Biochemist: This site mixes greasy side chains with charged and polar ones across exposed strands and loops. How does a minibinder cover the former without stranding the latter? The target is small ribosomal subunit protein bS6c from Phaeocystis.

Target: MRKELELYEIILLLDPNLIDNEVNNKIEFYQEFLMGKGSKVMVQNQGRKGLSYAIKKFEAANFIQIVFLGNGKLINLLNSTIRRDERVLRHIVTKLNKTF

Starting binder: DPESEAEVELLEKMLDVFQLLRKGKGFVPPDELERAIERRLPEALKDPEPRKLVEWFIRFLRERDENPPELFDQ

Structural biologist: Every structure and verdict on binding here comes from prediction, not measurement. The binder approaches mainly with its first and fourth helices and the loops following them.

Biochemist: Hypothetically, would binder replacements L11N, Q19N, K52P and D73R make binding worse or better?

Structural biologist: Far worse, by prediction. In the first helix, N11 hydrogen-bonds to target K98 but puts an amide against greasy L69. N19 loses the hydrogen bond to target Q31. P52 nearly releases target F100 and may strain the fourth helix. A new backbone hydrogen bond from R73 to target S52 evidently cannot compensate.

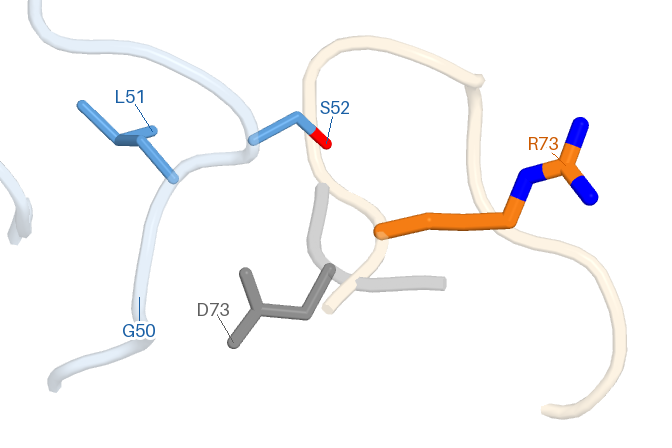
D73R near target G50, L51 and S52, with the old side chain gray, the new one orange and target residues blue. The close-ups each come from a single predicted structure, whose polar contacts are dashed; the discussion ignores those that don't recur across predictions.

Biochemist: Back on the starting design, would E3Q, L11A, F57W and R64F likely compromise the hold?

Structural biologist: Yes, probably severely. A11 offers target L69 less hydrocarbon, and F64 trades the fourth helix's salt bridge with target E9 for contact with I11, Q46 and Q65. Either might outweigh Q3 hydrogen-bonding to the target backbone and W57 reaching target V67.

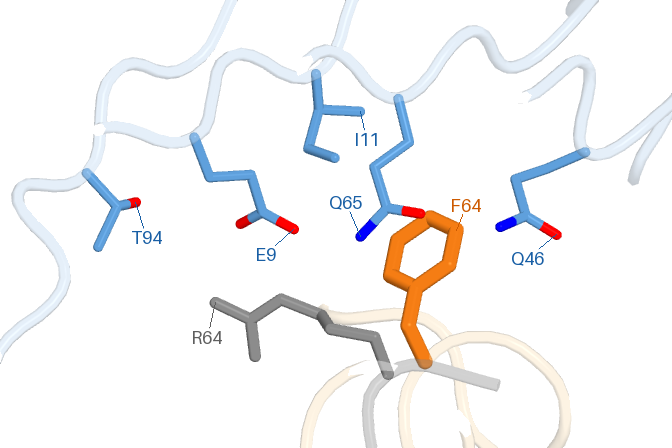
R64F with target E9, I11, Q46 and Q65.

Biochemist: Does G26N confer improved recognition?

Structural biologist: No, predicted recognition is about the same. This binder loop loses its backbone hydrogen bond with target N45, which suggests that bond is dispensable.

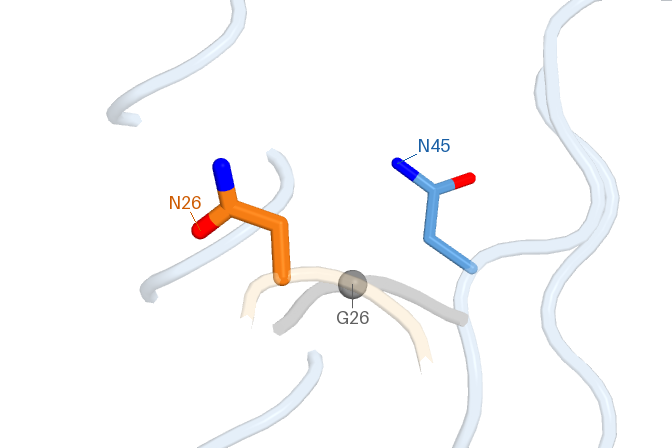
G26N beside target N45.

Biochemist: Would L11D, F18L, R64F and L71V make binding worse or better?

Structural biologist: Far worse, in the prediction. No reliable arrangement emerges, so only the old contacts offer clues. Aspartate would put charge against target L69, the salt bridge to target E9 would go, and smaller side chains would face target M42 and Y53.

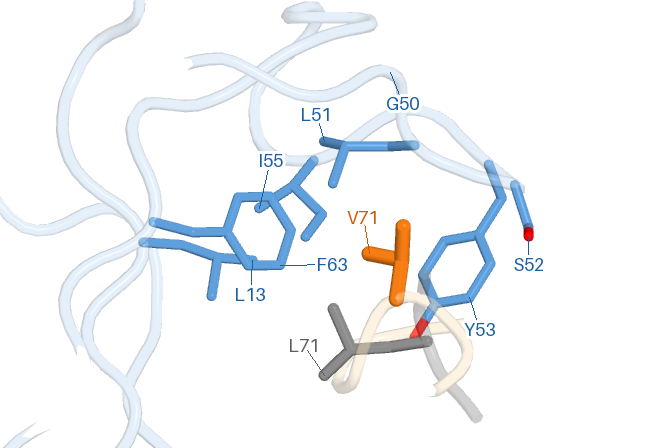
L71V laid onto the earlier design's pose, near target L13, Y53 and F63.

Biochemist: Would E3D, D16Q, F18Y and F27L likely compromise the hold?

Structural biologist: Yes, a weaker hold is expected. Neutral Q16 still touches target K40 but loses the salt bridge, a plausible cost. Y18 adds a hydrogen bond to the backbone of target V43, while binder Q19 loses its bond to Q31. L27 keeps contact with target Q44, and position 3 stays unengaged.

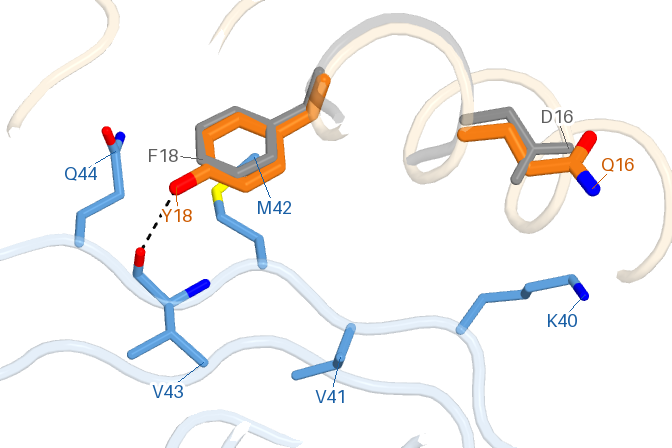
F18Y and D16Q along target K40 through Q44.

Biochemist: Do E3W, Q19A, R22M and K52L improve recognition?

Structural biologist: No, computed recognition hardly moves. W3 gains contact with target L7, N97, K98 and F100, and L52 stays against F100. Meanwhile A19 and M22 give up polar bonds to target Q31, E28 and the strand backbone. Gains and losses may cancel, or both may be small.

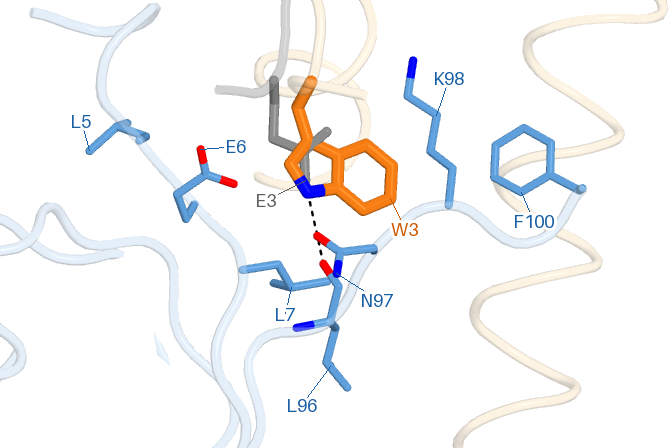
E3W among target L7, N97, K98 and F100.

Biochemist: Hypothetically, are E3D, L15G, F27L and K52L worse or better for binding?

Structural biologist: Far worse, as modelled. In the first helix, L15 covers target K40, M42 and L69, whereas glycine only grazes M42 and tends to destabilize helices. It is the main suspect, since the other replacements keep their contacts and appear in mutants that fare better.

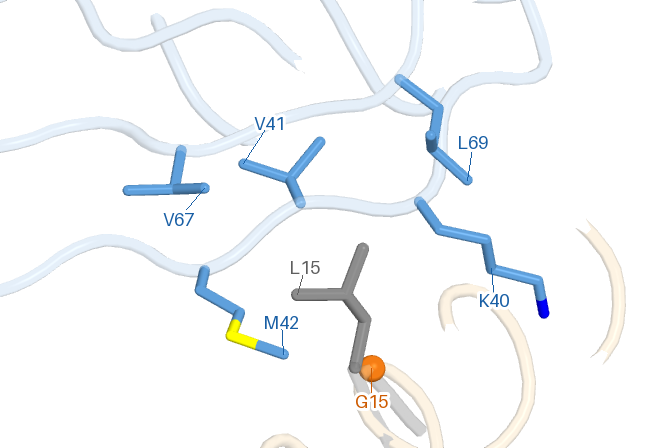
L15G facing target K40, M42 and L69.

Biochemist: Would E12D, F18L, Q19K and K52E likely loosen the hold?

Structural biologist: Yes, the predicted loss is large, and the binder's placement becomes uncertain. Shorter side chains at 12 and 18 might cover target K40, L69 and M42 less well. Positions 19 and 52 also change charge, so the cause stays unresolved.

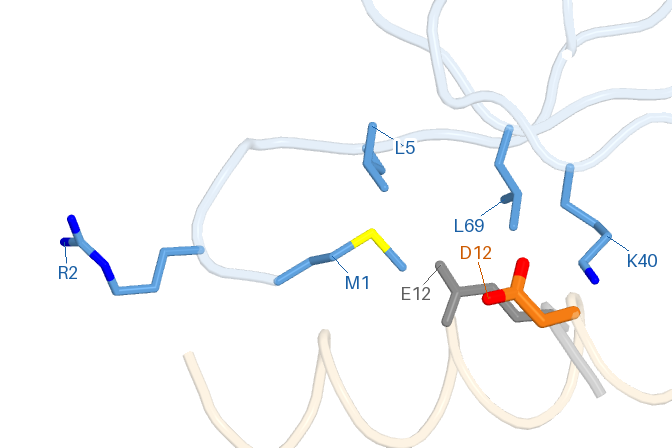
E12D near target R2, K40 and L69.

Biochemist: Do P2G, F18L, R59Q and F60L improve recognition?

Structural biologist: No, predicted recognition worsens. L18 keeps target M42 but loses Q44, and L60 keeps target L96 but loses E9 and V67. Positions 2 and 59 make only glancing contact at most, so the two shrunken side chains are likelier causes.

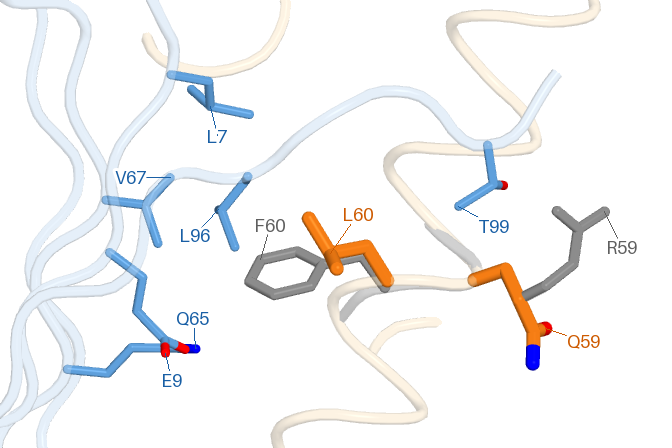
F60L and R59Q near target E9, V67, L96 and T99.

Biochemist: Would R22A, G26S, W56K and L71A make binding worse or better?

Structural biologist: Neither, by prediction. That is surprising, because W56 spans target L7 and L96 through F100, while lysine keeps only F100, hydrogen-bonding to its backbone. A22 loses the salt bridge to target E28, and S26 retains the bond with N45. A71 leaves target Y53 and I92 for F63 and a backbone hydrogen bond to S52, which might partly compensate.

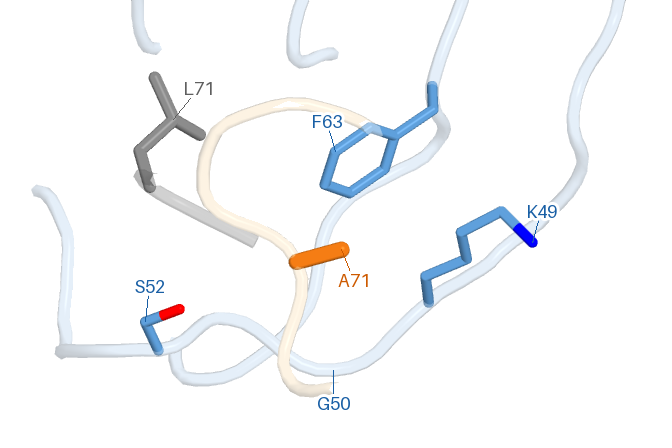
L71A near target S52 and F63, with the old binder laid onto the new pose.

Biochemist: Would F18H likely compromise the hold?

Structural biologist: Unlikely; the hold would probably tighten. Histidine keeps a flat ring against target M42 and Q44 and adds a hydrogen bond to Q44. A ring with polar nitrogens seems to suit this half-greasy, half-polar spot. Binder R22 also gains a hydrogen bond to target Q31. This becomes the best design so far.

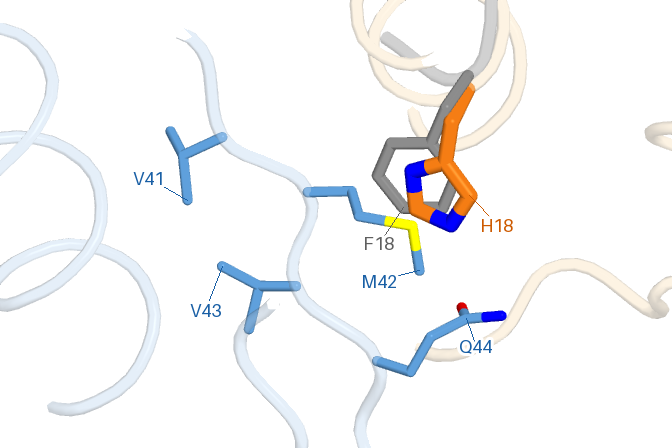
F18H against target M42 and Q44.

Biochemist: With H18 in place, do K25R, G26S, F60H and L71A improve recognition?

Structural biologist: Yes, predicted recognition improves. In the fourth helix, H60 gives up target V67 but keeps L96 and hydrogen-bonds to E9, plausibly a better partner for a carboxylate than phenylalanine. R25 stays unengaged, S26 keeps its backbone bond, and A71 withdraws from target L13, F63 and I92. No replacement can be credited alone, and all four join the best design so far.

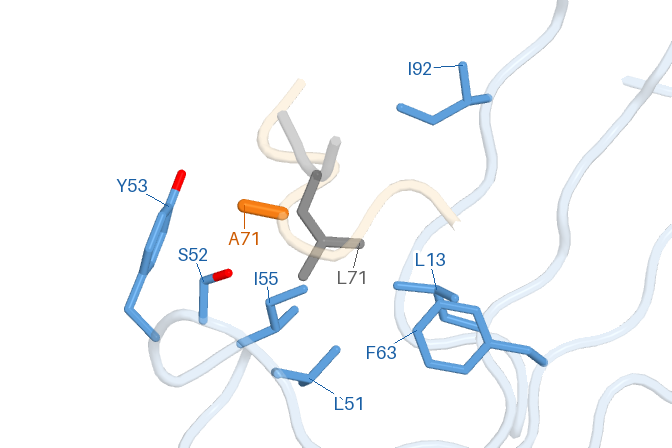
L71A near target L13, S52, F63 and I92.

Biochemist: On that design, would R22S make binding worse or better?

Structural biologist: Neither, as computed. Serine loses both the salt bridge to target E28 and the hydrogen bond to Q31. Water may readily replace such partners at the interface's edge.

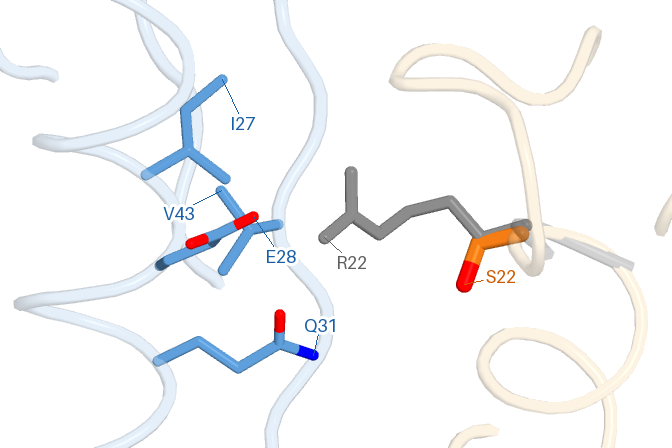
R22S near target E28 and Q31.

Biochemist: Would Q19M likely compromise the hold?

Structural biologist: Unlikely; it probably stays the same. Glutamine now only brushes target Q31 and V41. Methionine settles against Q31, apparently adding little.

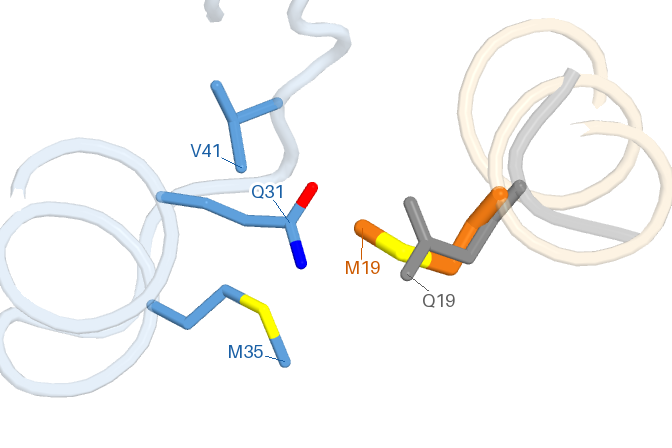
Q19M near target Q31, M35 and V41.

Biochemist: Do E9R, E12K, V28N and L61K improve recognition?

Structural biologist: No, predicted recognition falls sharply, with no trustworthy placement. Binder E12 forms a salt bridge with target R2, and binder E9 lies nearby, so reversing their charges could cause repulsion. K61 would replace a greasy contact on target M42 with a charged side chain. V28 bonds to target Q44 through its backbone, leaving asparagine's effect unclear.

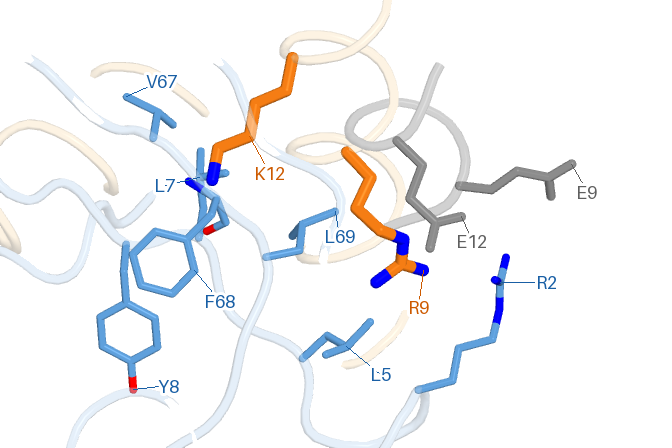
E12K and E9R laid onto the earlier design's pose, near target R2, L5 and L69.

Biochemist: Hypothetically, are E12P, H18F, E49V and K52F worse or better for binding?

Structural biologist: Far worse, by prediction. P12 loses the salt bridge to target R2 and may kink the first helix, whose V8 and L15 lose contact with target L5 and M42. F18 surrenders the hydrogen bond to target Q44. V49 makes no lasting contact, and F52 reaching target T99 evidently cannot make up the loss.

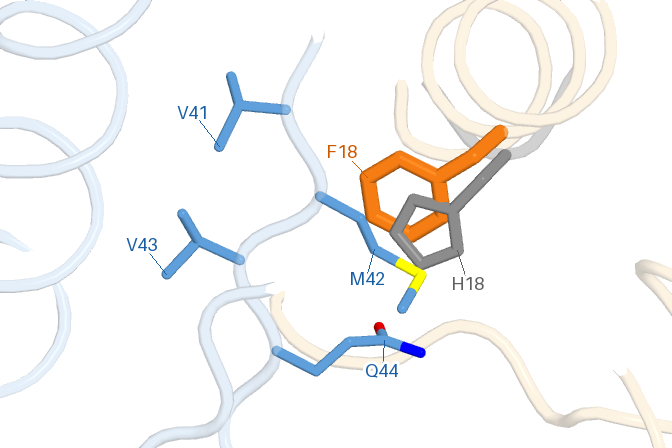
H18F beside target M42 and Q44.

Biochemist: Would K52Q, F57Y, R64Y and E70D likely compromise the hold?

Structural biologist: Yes, it probably weakens. Y64 abandons the salt bridge with target E9 for I11, Q46 and Q65, just as phenylalanine does, and Y57 loses target M42. Q52 keeps target F100, and position 70 remains marginal, so the aromatic replacements are the likelier causes.

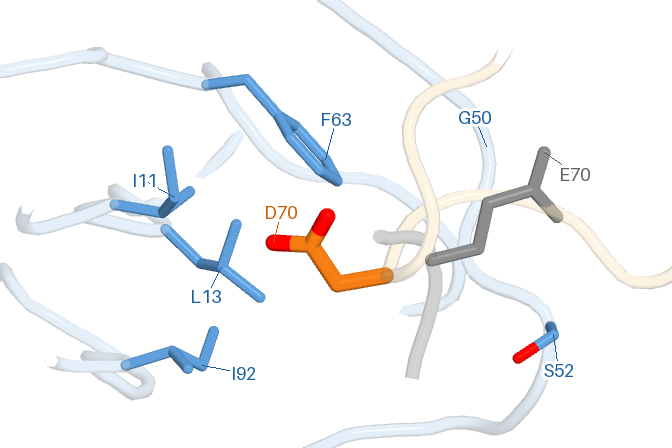
E70D near target L13, S52, F63 and I92.

Biochemist: Does V8I improve recognition?

Structural biologist: No, predicted recognition is essentially unaffected. Isoleucine keeps target L5 and also reaches L69, perhaps adding little because binder L11 and L15 already cover that residue.

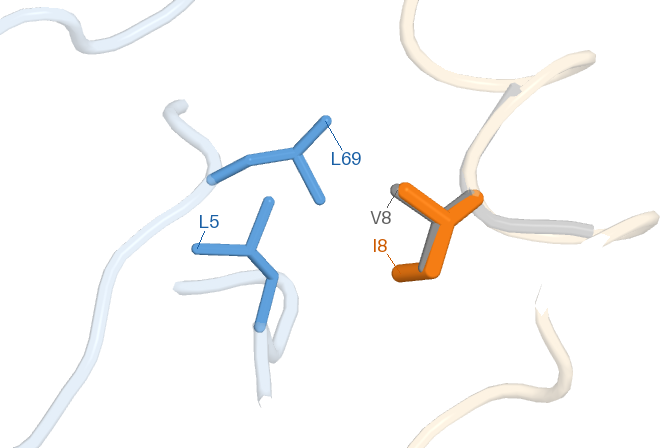
V8I beside target L5 and L69.

Biochemist: Which design comes out best overall?

Structural biologist: The one carrying F18H, K25R, G26S, F60H and L71A. Its modelled interface is confident, and it is predicted to bind far better than the start.

Final binder: DPESEAEVELLEKMLDVHQLLRKGRSFVPPDELERAIERRLPEALKDPEPRKLVEWFIRHLRERDENPPEAFDQ

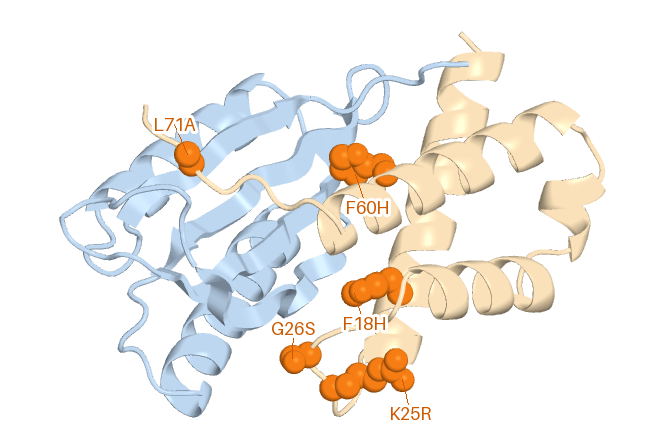
The whole final complex, with the target pale blue, the binder pale orange and side chains that differ from the start as orange spheres.

Biochemist: So what does this target want from a binder?

Structural biologist: The predictions favor a greasy center with matched polar partners around it. Binder L11, L15, F57 and L61 cover target L7, M42, V67 and L69. Histidine at 18 offers both a ring and a hydrogen bond to target Q44, the one gain isolated by a single replacement. Histidine at 60 may do likewise for target E9. Acidic E12 and D16 face target R2 and K40, while basic R64 pairs with target E9.

Binder positions 19, 22 and 26 look tolerant, 8 accepts isoleucine, and even W56 can be replaced in one combination. The predictions disfavor small or polar residues at 11, glycine at 15, leucine at 18, aromatics at 64, proline within the contacting helices and positive charge near target R2, though all these warnings come from mutants with several replacements.